Student: The target is a DUF2695 domain-containing protein from Ktedonobacter.

Target sequence: MLDQRQFDALSTWLQEPQQCHARPSKKGWRYRCNHTFEHTAIWLRRQGLNVESHLEQLRALGITCDCGILSTLIDWPTP

Starting nanobody: QVQLQESGGGLVQAGGSLRLSCAASGNPSSLYLMGWYRQAPGKEREFVAAISKYGDTDYADSVKGRFTISRDNAKNTVYLQMNSLKPEDTAVYYCASGNGRYWGQGTQVTVSS

Co-folded model of the target and the binder:
């Protein structure tokens, strides 16, 4: 499981225009999402972390895509 | 955690201007998108304006052309310049971040006719 520092780094990176392009909208915040872990998988690999193991942990929490991380886990406490 | 502190509210005459500030600290991922909401007595809290780290903005229709949101990333501070104020703009204005998960204490803006 990623720790809080790692989640902060991933979440910050995912919000960038090249990834999910977080931007404001009248109904809240908006993200570009293709409903995959495309960017999260790239980030995990760059960190030297086991990609599939971490993605399985995210799926167990009900998170299935890059924007799911942003909408669910920004400032996420670990049990 | 995120801490947000608003300032700059007050009493102003209709047609006047006021600038709100929000000093922010905390988790960088929660400060990427920041904005302002407001709540008038007896009404639900409503979106006013928001800005991204890179300056992308959006506004509620009721304030477009009158309000301008900006930010200073070096100071982690977001501003709301409010021009051509109307009595209907009277509300407590809240700074928000993390897609609305974090709120400041609010600052009162009162616009008299």

Tutor: All structures and binding outcomes here are computed predictions, with no measurements behind them.

Student: What comes of Y32V in the binder's CDR1, together with G35H in its framework?

Tutor: The modelled interface deteriorates, so the starting design remains the template. Binder Y32 hydrogen-bonds to the backbone of target Q15 and rests against Q15 and A22, while binder G35 has no steady contact. Valine lacks the tyrosine's reach and hydroxyl, but the variant cannot be placed reliably, and either substitution could be responsible.

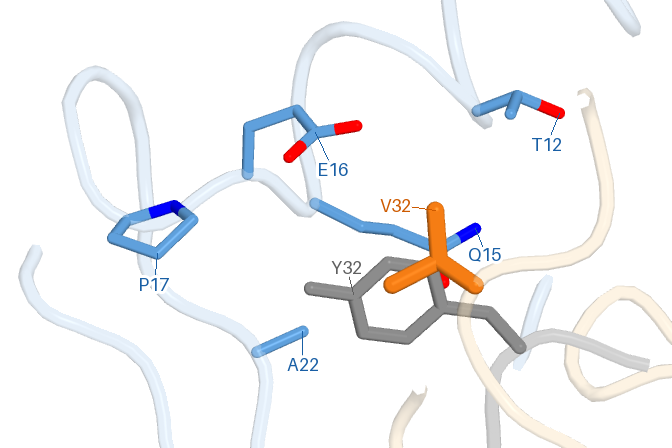
Y32V beside target Q15 and A22, with the old side chain gray, the new one orange and target residues blue. These views use one predicted model apiece and draw its polar contacts as dashes; the text counts only contacts that most of the models share.

Student: How about Y32T with A50V in CDR2?

Tutor: Predicted binding is weaker. In the template, binder A50 lies against target P24. Valine might crowd that spot, and threonine may be too short to replace the tyrosine, but without a dependable binding position these remain guesses.

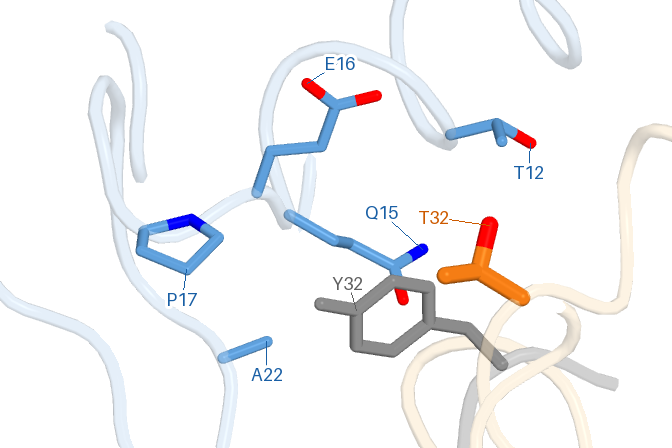
Y32T near target Q15, E16 and A22.

Student: What does R101G do in CDR3?

Tutor: The result is about level, and the template stays. The arginine's hydrogen bond to the target T72 backbone goes, and glycine only brushes target L73. The binder shifts, its N27 leaving target D8 while its Y37 bonds to the target S25 backbone, so gains may offset losses.

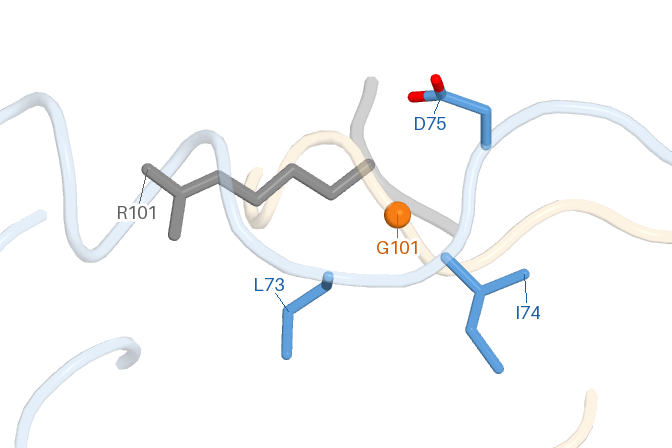
R101G near target L73, I74 and D75, with the old binder laid onto the new pose.

Student: And Y32L alone?

Tutor: It is inferior by the score, with no settled placement on the target. This round isolates the binder's tyrosine. Leucine is hydrophobic but has no ring or hydroxyl, which suggests that a greasy side chain is not enough beside target Q15 and A22.

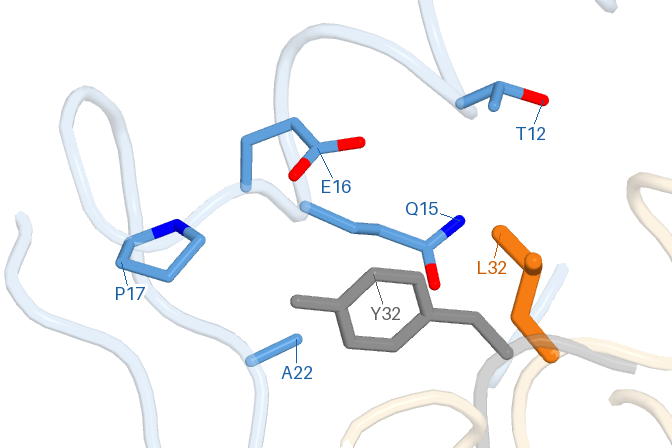
Y32L beside target Q15, P17 and A22.

Student: Suppose Y32E comes with Y54L in CDR2?

Tutor: The modelled interface deteriorates, and its arrangement is uncertain. Binder Y54 normally hydrogen-bonds to target E16 and lies against E16 and P17. Leucine's side chain cannot make that bond, and the new glutamate might be repelled by target E16, though the effects cannot be separated.

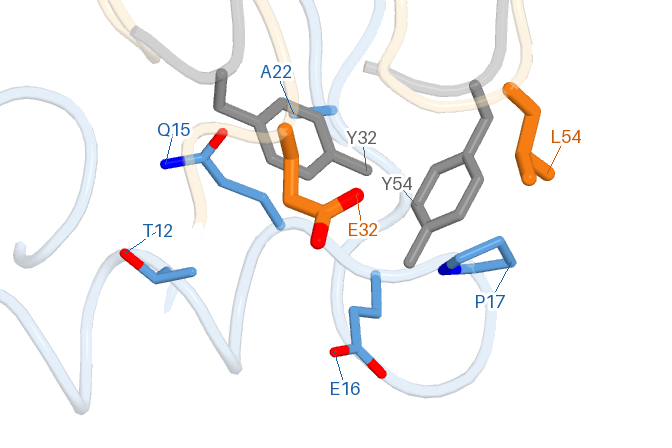
Y32E and Y54L with target Q15, E16 and P17.

Student: What about P28T plus Y32L, both in CDR1?

Tutor: Predicted binding is weaker than the template's. Binder P28 only grazes target T12, and the variant has no trustworthy placement. Y32L is already unfavorable alone, and replacing the proline does not rescue it.

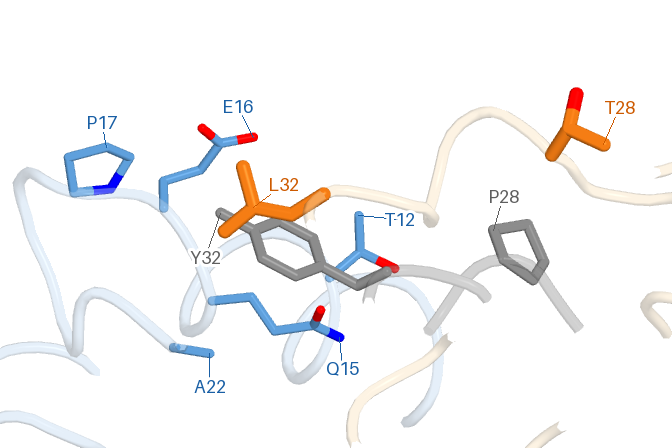
Y32L and P28T near target T12, Q15 and A22.

Student: How do D56E in CDR2 and N99G in CDR3 fare?

Tutor: The modelled interface improves, and both enter the template. Binder D56 rests on target R23, whereas the longer glutamate touches and hydrogen-bonds to target H21. Binder position 99 only skims the target either way, and binder R101 trades its bond to target T72 for contact with I74. The H21 bond may help, but neither substitution is tested alone.

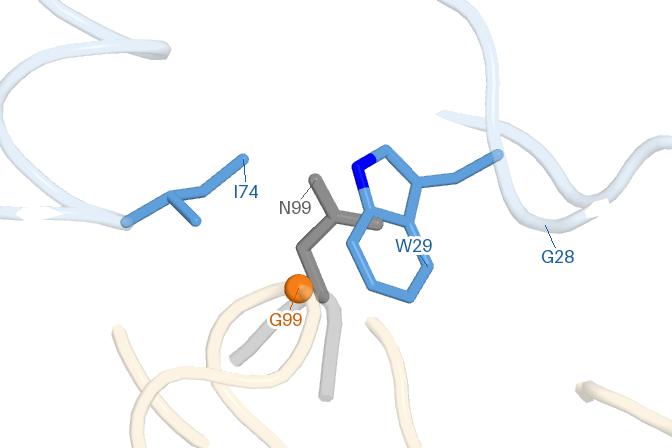
N99G near target G28, W29 and I74.

Student: What happens with G99L at that same CDR3 position?

Tutor: Predicted binding is stronger, so leucine joins the template. Where glycine hardly reaches the target, leucine nestles against its W29, L70 and L73. Covering these hydrophobic side chains with another probably explains the gain.

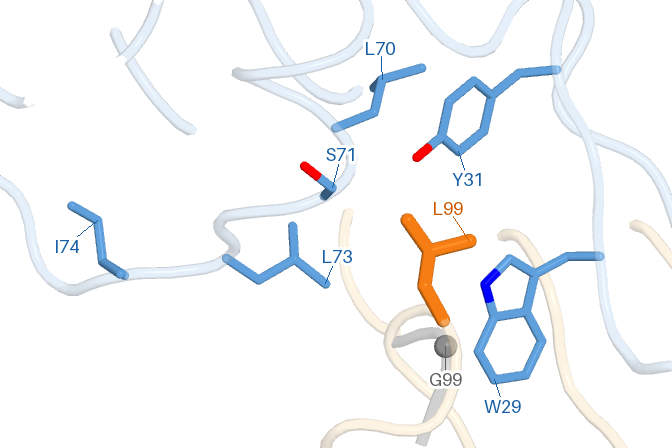
G99L among target W29, Y31, L70 and L73.

Student: And T57Y in CDR2?

Tutor: The prediction is essentially unchanged, and the template keeps threonine. Both residues merely graze target P24, so the ring finds nothing new to hold.

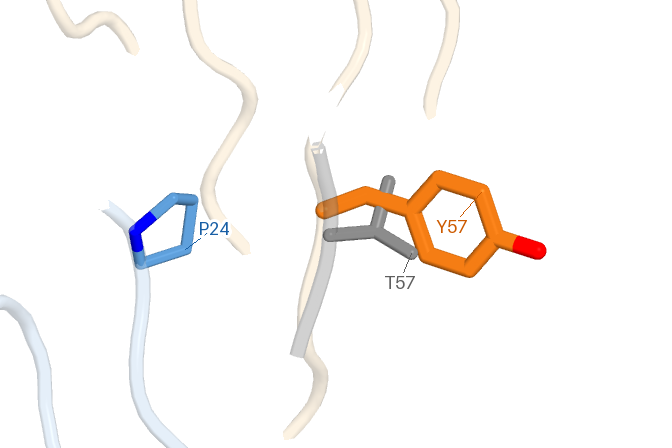
T57Y beside target P24.

Student: What is the effect of L99D?

Tutor: The modelled interface deteriorates sharply. Aspartate hydrogen-bonds to target S11 but gives up leucine's contacts with W29, L70 and L73. The binder moves, its R101 gaining a salt bridge to target D8 while its S29 loses target S11 and T12. A charge seems poorly suited to the hydrophobic patch, and the new polar contacts do not compensate.

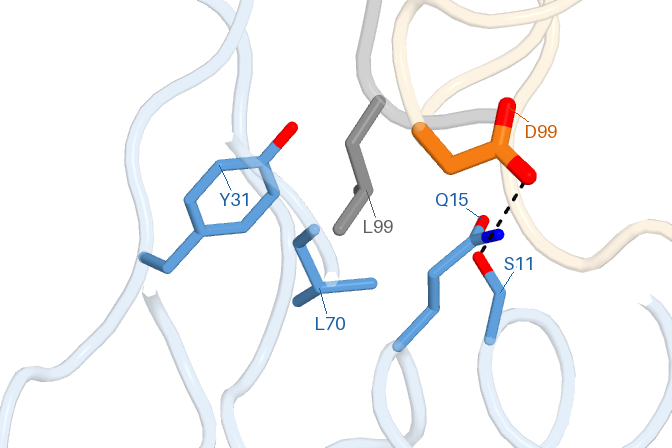
L99D near target S11, Q15, Y31 and L70, with the old binder laid onto the new pose.

Student: How does I51W in CDR2 turn out?

Tutor: It is far inferior by the score. Old and new residues alike scarcely meet target P24, so the contacts do not explain this. Tryptophan's bulk might disturb the nanobody's own packing.

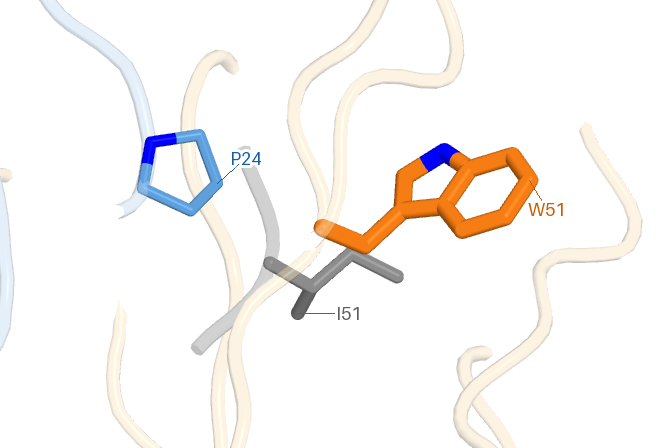
I51W beside target P24.

Student: What about S29Y in CDR1 with D58E in CDR2?

Tutor: This pair gives weaker predicted binding. Binder position 29 keeps its backbone bonds to target T12 and Q15 while swapping contact with S11 for D8. Binder E58 still lies along target P24, S25 and K26 but loses the bond to the K26 backbone, and binder K64 comes near that like-charged lysine. Either substitution could carry the cost.

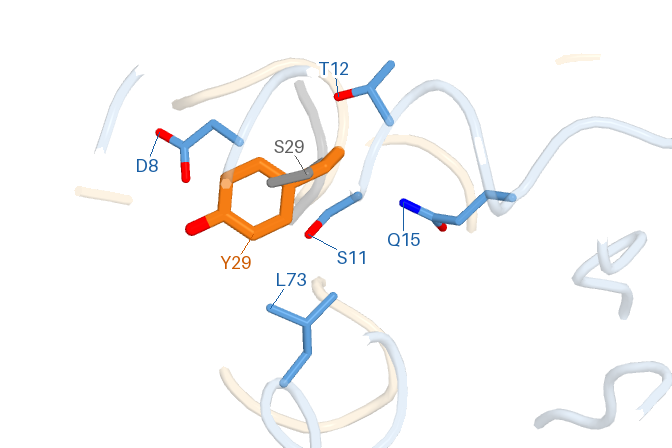
S29Y near target D8, S11, T12 and Q15.

Student: What does L33D do in CDR1?

Tutor: It is superior by the score and becomes part of the template. Leucine touches target A22, R23, P24 and W29, while aspartate keeps only W29. The binder resettles: its S29 loses target S11 and T12, but its Y32 adds a bond to the target A22 backbone, and its F47 and A50 reach target S25 and W29 respectively. The benefit may come from that new fit more than from the charge.

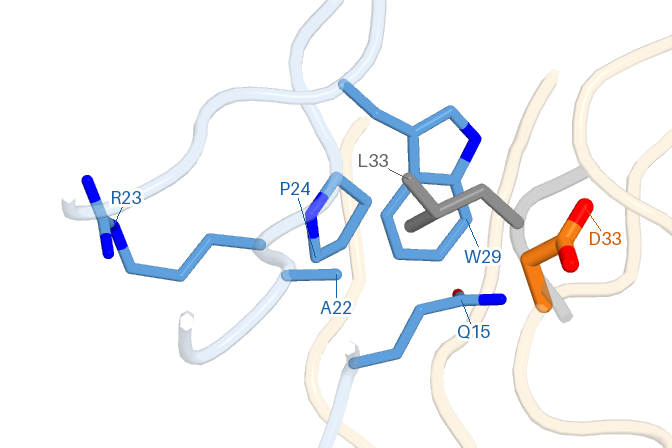
L33D beside target A22, R23, P24 and W29.

Student: And G100P in CDR3?

Tutor: Predicted binding is much weaker, and no reliable complex emerges. Binder G100 makes only glancing contact with target L73, so lost contact there explains little. Proline restricts the backbone and may forbid a loop shape that positions the neighboring L99.

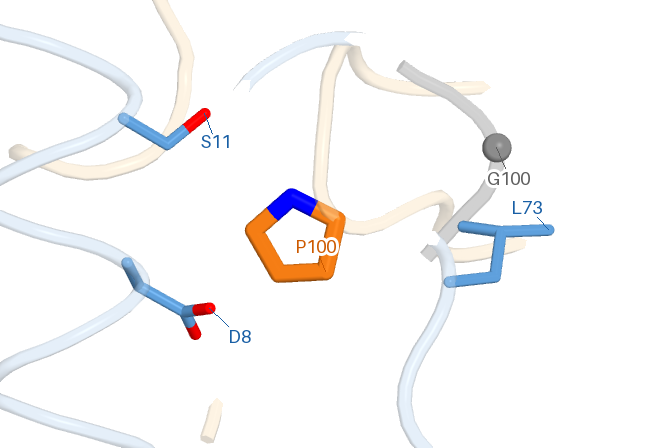
G100P near target D8, S11 and L73, with the variant laid onto the earlier design's pose.

Student: What if T57Y is paired with D58A in CDR2?

Tutor: The modelled interface holds about steady, and neither is kept. Binder Y57 remains at the fringe of target P24. Alanine retains contact with target P24 and S25 without the K26 backbone bond, while binder F47 leaves target S25 for K27 and G28. That bond appears dispensable in this setting.

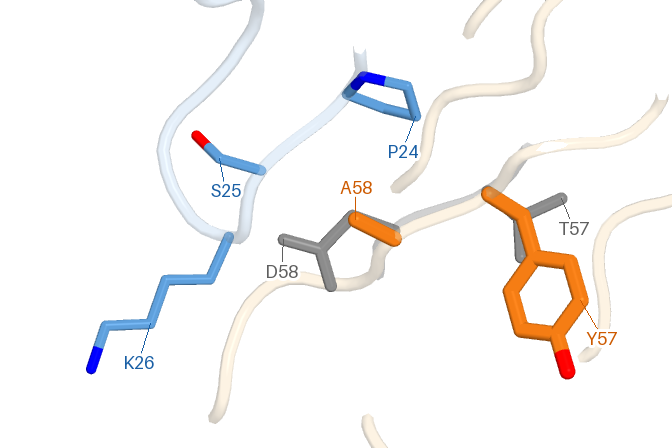
D58A and T57Y alongside target P24, S25 and K26.

Student: How about Y32W with I51Y?

Tutor: The modelled interface deteriorates greatly. Tryptophan only brushes target T12, losing the tyrosine's packing and its bonds to the Q15 and A22 backbones. Binder Y54 also loses its bond to target E16, while binder position 51 hardly meets target W29 before or after. An aromatic ring alone seems insufficient at 32, although I51Y may share the blame.

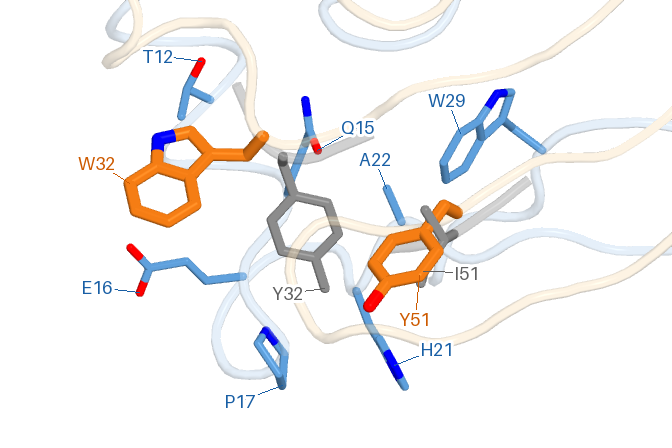
Y32W and I51Y near target T12, Q15, E16, A22 and W29.

Student: What follows from L99H and Y102K in CDR3?

Tutor: The pair is far inferior by the score, and the template stands. Its L99 sits against target Q15, W29, Y31 and L70, and its Y102 touches and hydrogen-bonds to target D8. Histidine is more polar than leucine, and lysine lacks the ring, so both contacts may suffer, but the variant's placement is too uncertain to tell.

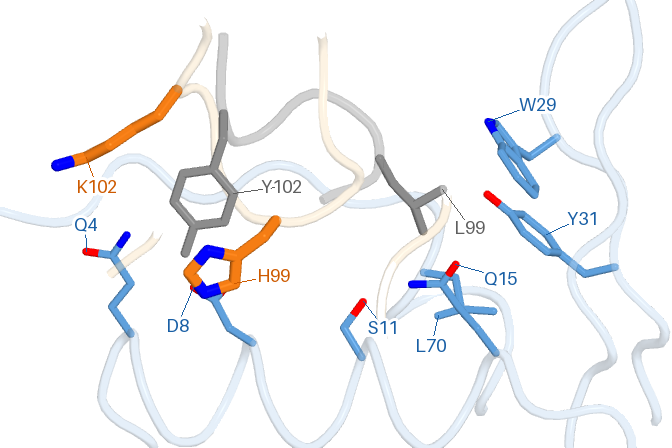
L99H and Y102K near target D8, W29, Y31 and L70, with the variant laid onto the earlier design's pose.

Student: Which design comes out best overall?

Tutor: The one carrying L33D, D56E and N99L, the last reached by way of glycine. Its modelled interface is confident and far superior to the starting one.

Final sequence: QVQLQESGGGLVQAGGSLRLSCAASGNPSSLYDMGWYRQAPGKEREFVAAISKYGETDYADSVKGRFTISRDNAKNTVYLQMNSLKPEDTAVYYCASGLGRYWGQGTQVTVSS

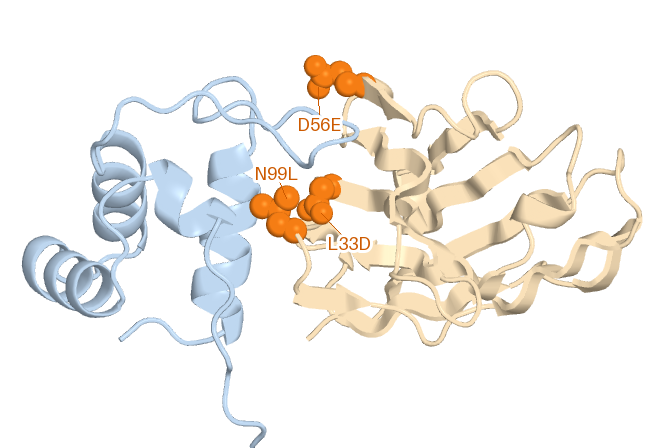
The whole final complex, with the target pale blue, the binder pale orange and side chains that differ from the start as orange spheres.

Student: So what does this target want from a binder?

Tutor: The predictions most clearly favor tyrosine at binder position 32, bonding to the target Q15 and A22 backbones, and a hydrophobic leucine at 99, against target W29, Y31 and L70. At binder position 33 they prefer aspartate to leucine, despite its smaller footprint. Glutamate at 56 reaches target H21, though its own contribution is not isolated.

Around these, the modelled interface pairs binder K53 and Y54 with target E16, binder R101 and Y102 with target D8, and binder D61 with target K26. Each of those target acids thus meets a positive charge and a tyrosine, although no round establishes these pairings as essential.

The predictions argue against replacing binder Y32, or placing aspartate at 99, proline at 100 or tryptophan at 51. The last two show that a position with almost no target contact is not necessarily free to change.